Mutating a nanobody against a Ciona AD domain-containing protein

The target, an AD domain-containing protein from Ciona (possibly just one domain of it): KEWVGYSVNEILKLLNTKVEIVLKNGKKVTGSVYTIDPVTHTIVVYQDQKISTIFGHSVKSVEVLIESTQQMREKLDKLLEKNEKLFDHEYLRSRKLELEKWFVKNRIPIEISDDKLCVADVVTILPPYDVDSCHASNEIILSRIQKLISTMPQ

The starting nanobody: QVQLQESGGGLEQAGDSLRLSCAASGLTYGLNFTGWFRQAPGKEREFVAYINRSGDSIYYTNSVKGRFTISRDNAKNTVYLQMNSLKPEDTAVYYCARALDLASILFQDDIKYWGQGTQVTVSS

Here is the predicted structure of the unmutated complex.
Amino acid sequence: KEWVGYSVNEILKLLNTKVEIVLKNGKKVTGSVYTIDPVTHTIVVYQDQKISTIFGHSVKSVEVLIESTQQMREKLDKLLEKNEKLFDHEYLRSRKLELEKWFVKNRIPIEISDDKLCVADVVTILPPYDVDSCHASNEIILSRIQKLISTMPQ
Amino acid sequence: QVQLQESGGGLEQAGDSLRLSCAASGLTYGLNFTGWFRQAPGKEREFVAYINRSGDSIYYTNSVKGRFTISRDNAKNTVYLQMNSLKPEDTAVYYCARALDLASILFQDDIKYWGQGTQVTVSS
């Protein structure tokens, strides 16, 4: 059976399993299935602390080496939940405004530009607007901005 | 010892122009950033603009972009703020400040060298 012919239900059974993927060029990839695109059959695997993407049309076969465990499923579910706030538009809107108000209170020149908060032209703060969302080339300024964010009252 | 003196403030009508000067004296070696700040009655002092010594790092707060221009004359150790298309909202005491680095300008509580301020009043 061709890999791209697998149904959605068959694909879902492969999530969170350790598989060996044989490519049409003969190469093999082993890893834990993180997700599979049900349209393109592209496989995202976790292998050796790296995420790899394998395009569906390149796959010859997929063989399950280790069935999914509840512990493995829980780890992958938590990874997905960590990124959930990036898609919560109400949270993002509220966070952006509260962060702007906090910076204004502390007399830091901050401005909103679409989804970005900008400190002059040197720091950009992107969704989800946490400490790790700050981008700057000046490490001293970056550290100061990150500290300011971390002290914001909840 | 570093001393900063603002000058050029005054009373203007809305739409008029005014040029502020910030002259520095003393040992200004290493104080490569100059900022303009302003404080309206009952409000916190706010950042307006900065310029570095070479003139290749300049930024304006959004409320003054397109109307104000910061410039410098290194031979005179002076920084200027050209204020065009003045609005009543521009009414404030204007302060200049000098700092070693941009971080001190952006975190103004770190700034050691301030001028005494010059009053700008814009009537409607």

On the target, the site combines loop residues Arg107, Ile108, Pro109, Ala120 and Asp121, strand residues Glu111 and Val122, and a helix carrying Ile141, Arg144 and Ile145. The nanobody meets it with CDR3, CDR2 and part of its framework. Numbering runs sequentially along each chain and follows no antibody scheme.

All the structures and binding effects here come from computer prediction, with nothing measured at the bench. Every mutation is in the nanobody, and each design is compared with its parent, the best design up to that point.

1. Arg53 to Trp in CDR2, together with Leu100 to Arg in CDR3, is predicted to bind worse. Neither position touches the target consistently, before or after, so the contacts don't explain the loss, and neither mutation can be singled out.

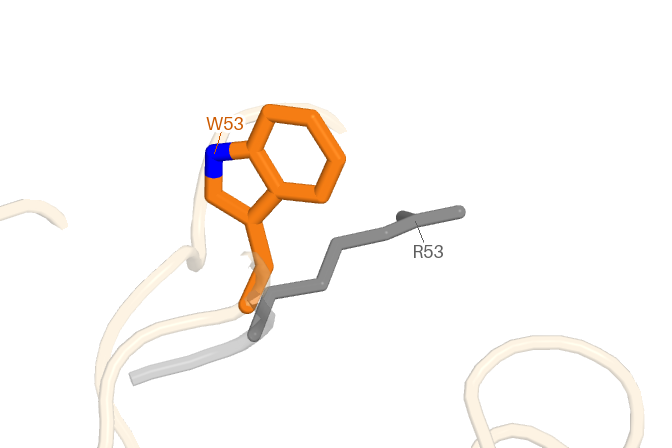
Arg53 to Trp, with the old side chain gray and the new one orange; target residues, blue in these close-ups, are too distant to be drawn. Here and below, any dashes link polar atoms that lie close in one sampled model; a bond that most other predictions lack is treated as absent in the text.

2. Tyr59 to Leu in CDR2 plus Phe107 to Tyr in CDR3 is computed to be strongly unfavorable. In the parent, Tyr59 hydrogen-bonds to target Glu111 and lies against Ala120 and Asp121, while Phe107 rests on target Ile108, Arg144 and Ile145. The double mutant has no reliable docked position, and either change could be responsible.

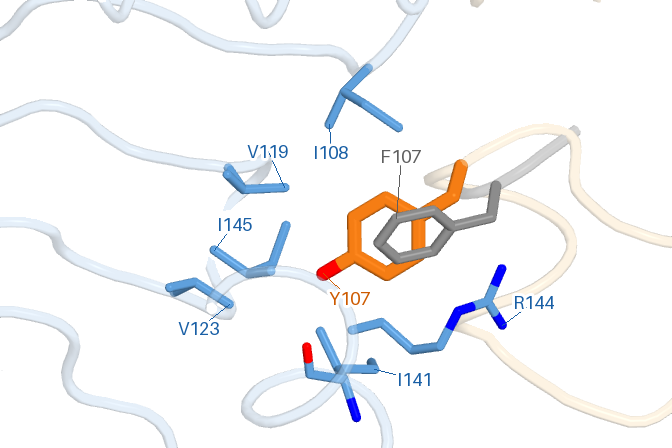
Phe107 to Tyr, overlaid on the parent's pose, with target residues including Ile108, Arg144 and Ile145.

3. With Phe107 to Tyr alone, predicted affinity decreases sharply. The nanobody again can't be placed with confidence, so one added hydroxyl is enough to do serious harm. The ring's spot by target Ile108 and Ile145 probably lacks either room or a hydrogen-bonding partner for it.

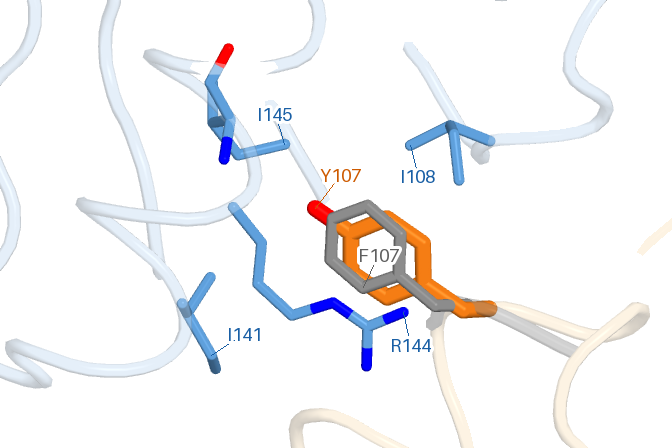
Phe107 to Tyr beside target Ile108, Ile141, Arg144 and Ile145.

4. Phe107 to Ala is predicted to bind much worse, and gives no dependable pose. A methyl group can't cover the surface that the ring occupies among target Ile108, Arg144 and Ile145. Along with the Tyr result, this suggests the position needs nonpolar bulk of a particular shape.

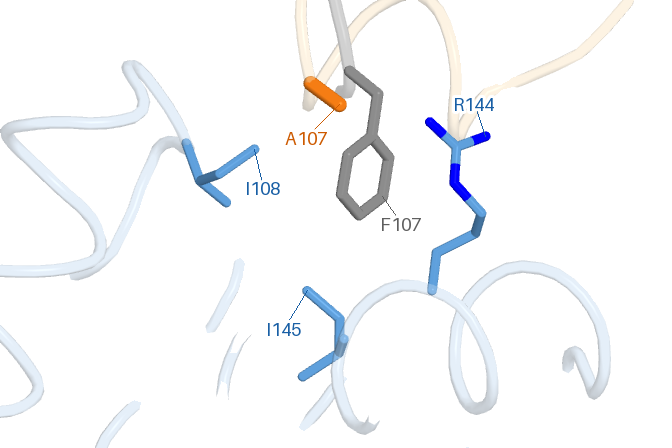
Phe107 to Ala, superimposed on the parent's pose, with target Ile108, Arg144 and Ile145.

5. For Tyr59 to Arg, the computed effect is very unfavorable. A positive charge might seem a natural partner for target Glu111 and Asp121, but no convincing complex emerges. My inference is that Tyr's flat ring against target Ala120 and Asp121, with its hydroxyl held in place, provides a fit that a flexible cation can't.

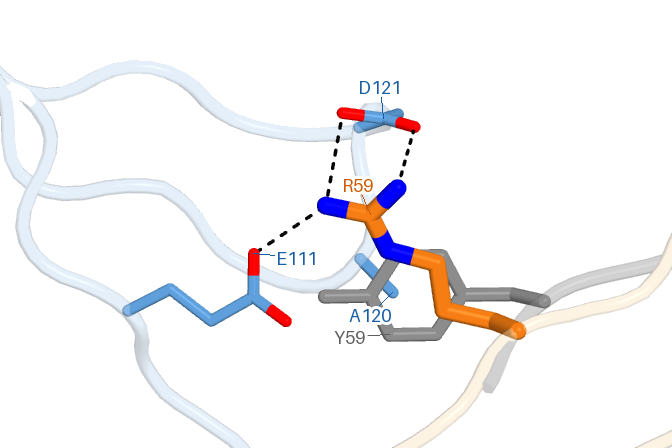
Tyr59 to Arg near target Glu111, Ala120 and Asp121.

6. Predicted affinity decreases with Gln108 to Trp in CDR3. The parent's Gln lies against target Arg107. Trp can stack on arginine in principle, but here the binding geometry becomes uncertain, perhaps because the indole is too bulky to sit where the slim amide does.

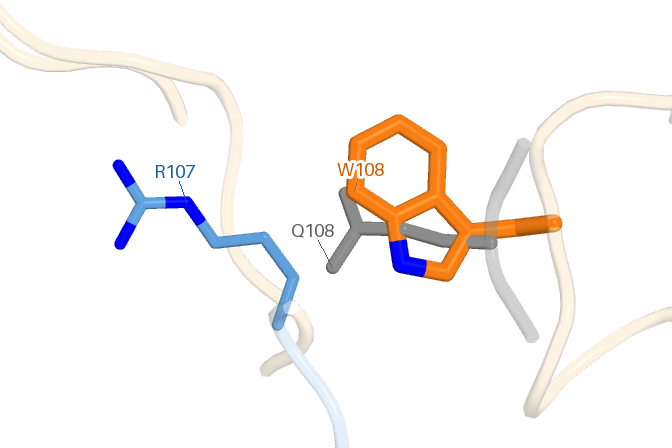
Gln108 to Trp next to target Arg107.

7. Leu102 to Pro in CDR3 is predicted to bind far worse. Leu makes hydrophobic contact with target Val122 and Ile141, and the mutant has no trustworthy pose. Pro has less reach and also restricts the backbone, so lost contact and a distorted loop are both plausible causes.

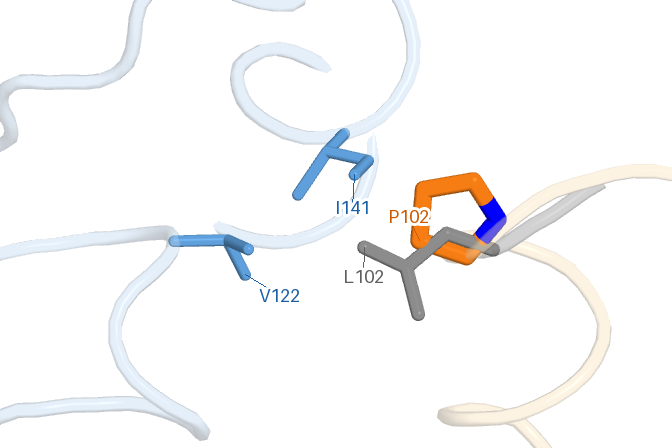
Leu102 to Pro with target Val122 and Ile141.

8. Phe107 to Arg is computed to be highly unfavorable, leaving the docking unresolved. In the parent's arrangement, it would put a positive charge against target Ile108 and Ile145 and beside target Arg144. Burying a charge near another of the same sign is likely to be costly.

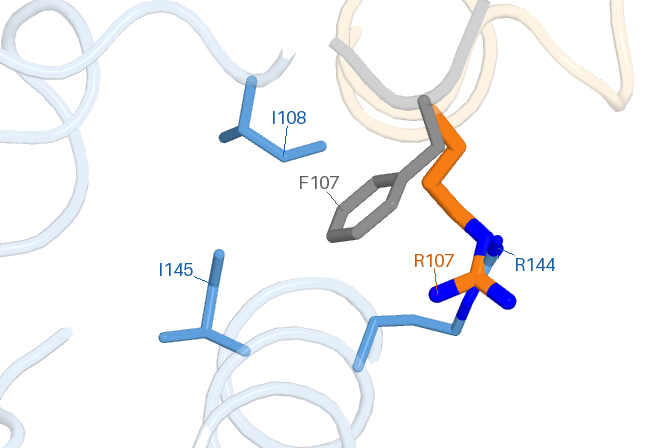
Phe107 to Arg, laid over the parent's pose, with target Ile108, Arg144 and Ile145.

9. With Leu106 to Ile in CDR3, predicted affinity increases. Leu touches target Pro109 and Ile141; Ile keeps Pro109 and trades Ile141 for Val119 and Val122. The two side chains are the same size and both nonpolar, so the gain probably comes from Ile's branch nearer the backbone fitting this patch better. This design becomes the parent.

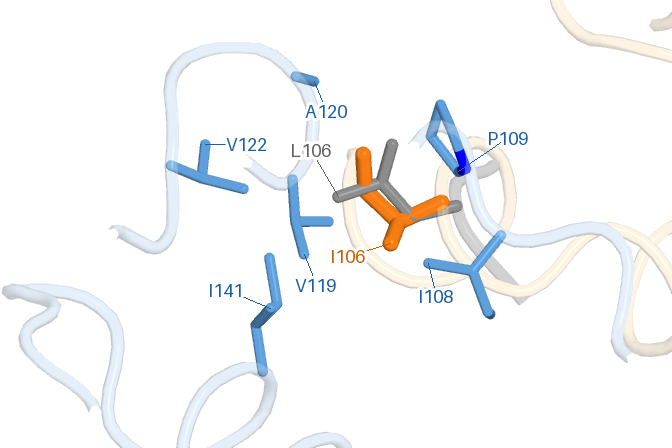
Leu106 to Ile among target residues including Pro109, Val119, Val122 and Ile141.

10. Ile106 to Pro combined with Phe107 to Tyr is predicted to bind much worse. The parent has Ile106 on target Pro109, Val119 and Val122, and its Phe107 now reaches target Ile141 as well. No credible pose remains after the change. Since Tyr107 is very damaging by itself in design 3, this says little about Pro106.

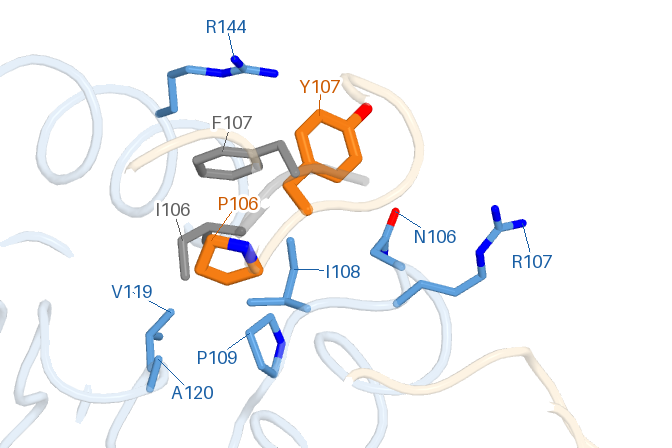
Ile106 to Pro and Phe107 to Tyr, overlaid on the parent's pose, near target Ile108, Pro109, Val119 and Arg144.

11. Tyr59 to Gly brings a large decrease in predicted affinity. The hydrogen bond to target Glu111 and the contacts with Ala120 and Asp121 vanish, and nanobody Tyr50 loses its own hydrogen bond to Asp121. Nanobody Lys65 gains a salt bridge to that aspartate, but it doesn't make up the difference. As with Arg59, the missing ring and hydroxyl seem to be the problem.

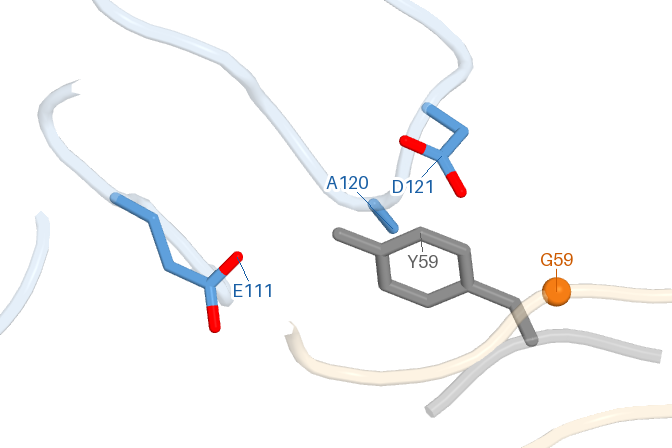
Tyr59 to Gly by target Glu111, Ala120 and Asp121.

12. The computed result for Ile106 to Trp is strongly unfavorable, and the nanobody's placement is no longer reliable. The space bounded by target Pro109, Val119 and Val122 takes Ile, and Leu fits nearby, but an indole probably overfills it. A larger hydrophobic group only helps when there is room for it.

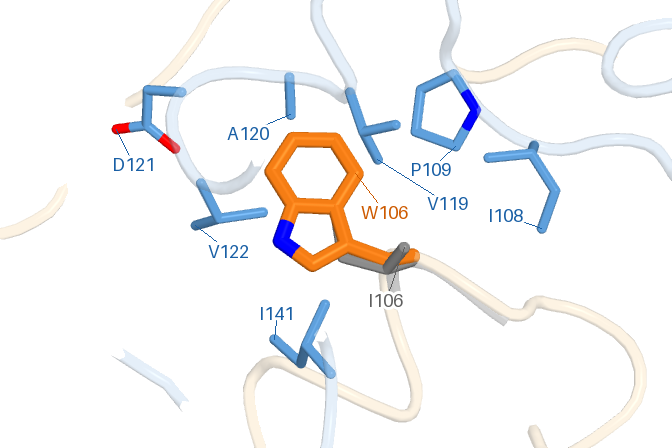
Ile106 to Trp, superimposed on the parent's pose, with target residues including Pro109, Val119 and Val122.

13. Gln108 to Glu is predicted to bind worse. In this parent, Gln both leans on target Arg107 and hydrogen-bonds to its backbone. Glu stays in contact and forms a salt bridge, but gives up the backbone bond. That looks like a poor trade, perhaps because nanobody Asp109 already pairs with this arginine. Neither Glu nor Trp preserves Gln's amide.

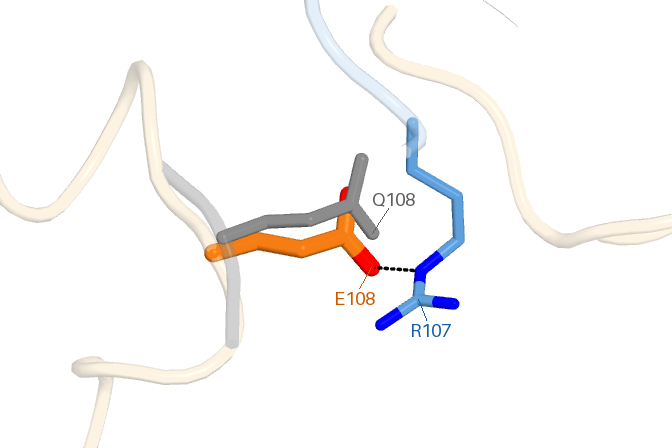
Gln108 to Glu alongside target Arg107.

14. Predicted affinity decreases steeply for Phe107 to Leu. Leu is nonpolar, yet the model finds no settled pose to replace the ring's fit against target Ile108, Ile141, Arg144 and Ile145. Taken with Tyr, Ala and Arg, this points to a need for a flat, fully nonpolar side chain of Phe's size.

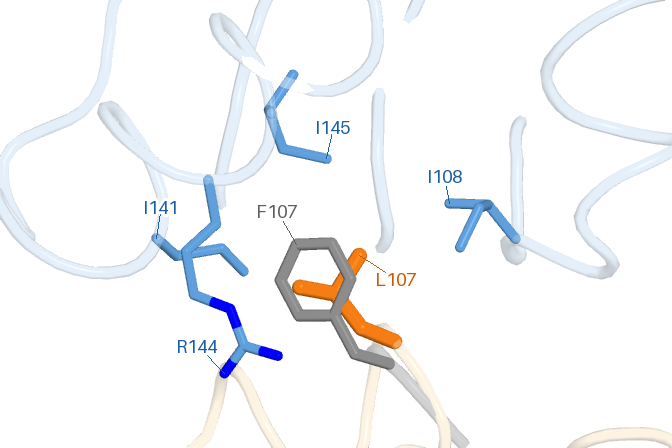
Phe107 to Leu with target Ile108, Ile141, Arg144 and Ile145.

15. Asp110 to Glu in CDR3 is computed to be unfavorable. Both acids form a salt bridge with target Arg144, so the contacts offer no direct explanation. The extra methylene may worsen the geometry or add flexibility that has to be frozen out on binding.

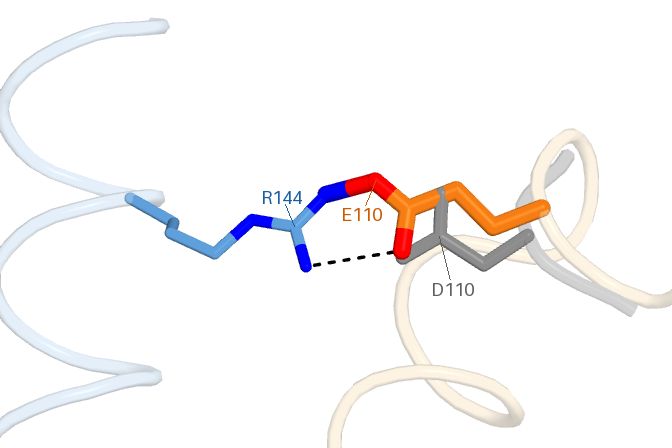
Asp110 to Glu beside target Arg144.

16. Ser104 to Glu in CDR3 is predicted to bind better. Neither residue makes a lasting contact with the target, which leaves the reason open. Longer-range attraction to the site's arginines is one possibility, and an effect on loop shape is another. The new parent carries Glu104 along with Ile106.

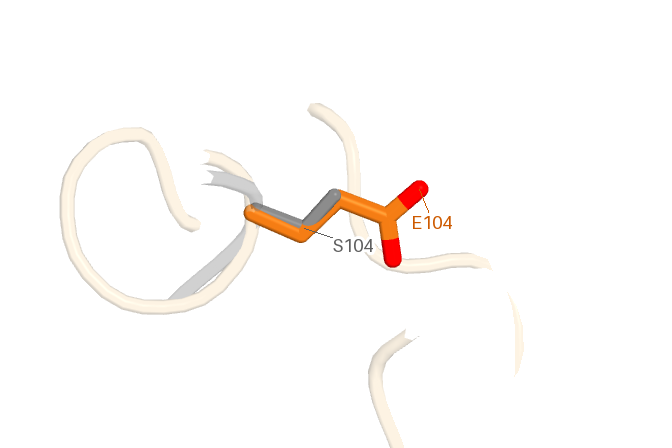
Ser104 to Glu, with no target residue near enough to draw.

17. Leu102 to Ser is computed to be very unfavorable. In this parent Leu sits against target Val122, and with Ser there is no well-defined complex. Ser doesn't constrain the backbone as Pro does, so the simplest reading of both results is that this position needs Leu's hydrophobic reach.

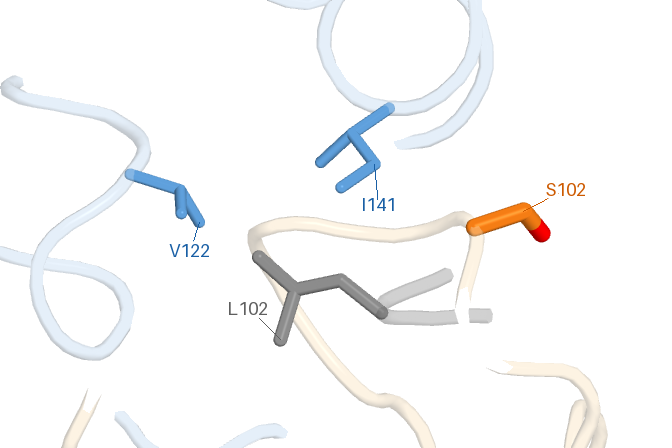
Leu102 to Ser, laid over the parent's pose, with target Val122 and Ile141.

18. With Tyr29 to Asp in CDR1 and Ala103 to Glu in CDR3, predicted affinity increases. Position 29 has no stable target contact either way. Ala103 touches target Ile141; Glu keeps that contact and extends along target Arg144 to form a salt bridge, while nanobody Glu44 loses some close contact with target Arg107. The new salt bridge is a plausible source of the gain, but neither mutation is tested alone. Both are kept.

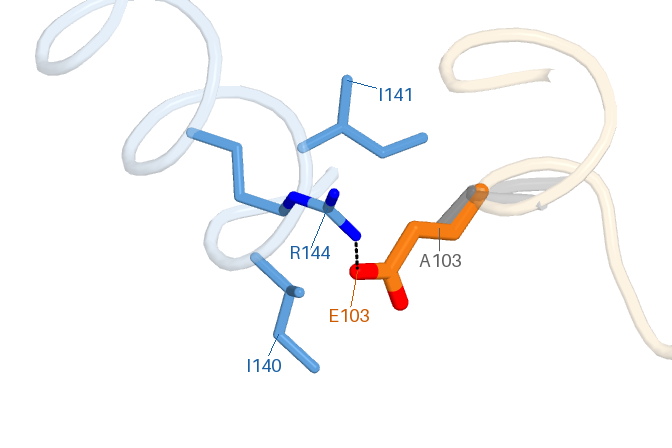
Ala103 to Glu near target Ile140, Ile141 and Arg144.

The best design overall is that last one, carrying Tyr29 to Asp, Ala103 to Glu, Ser104 to Glu and Leu106 to Ile. It is predicted to bind far better than the starting nanobody, and its interface is modelled with confidence.

Its sequence: QVQLQESGGGLEQAGDSLRLSCAASGLTDGLNFTGWFRQAPGKEREFVAYINRSGDSIYYTNSVKGRFTISRDNAKNTVYLQMNSLKPEDTAVYYCARALDLEEIIFQDDIKYWGQGTQVTVSS

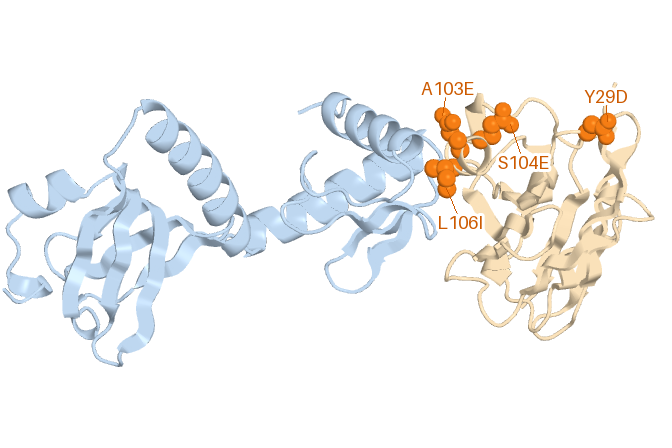
The whole final complex, with the target pale blue, the nanobody pale orange, and side chains that differ from the start as orange spheres.

So what does this target want? The predictions favor a closely fitted hydrophobic core from CDR3: Phe107 against target Ile108, Ile141, Arg144 and Ile145, Ile106 against target Pro109 and Val119, and Leu102 against target Val122. Framework Phe47 also covers target Pro109.

Around that core, they favor acids facing the target's arginines. Nanobody Glu44 and Asp109 pair with target Arg107, and Glu103 and Asp110 with target Arg144. Position 110 does better with the shorter acid, and position 108 with a neutral Gln that can bond to the backbone of target Arg107. Glu104 helps without a steady contact, while Asp29's own contribution is unknown.

On the CDR2 side, the predictions favor keeping Tyr59, which in the final model lies on target Ala120 and Asp121 and hydrogen-bonds to the Ala120 backbone. Nanobody Tyr50 bonds to target Asp121, and Thr61 and Asn62 to target Glu111, though those positions are untested.

The changes predicted to cost most are replacing Phe107, even with Tyr or Leu, removing Tyr59's ring, shortening Leu102, and putting something as large as Trp at 106. Avoid judging a mutation by a new salt bridge alone, too: where one comes at the expense of an existing hydrogen bond in these designs, predicted binding gets worse.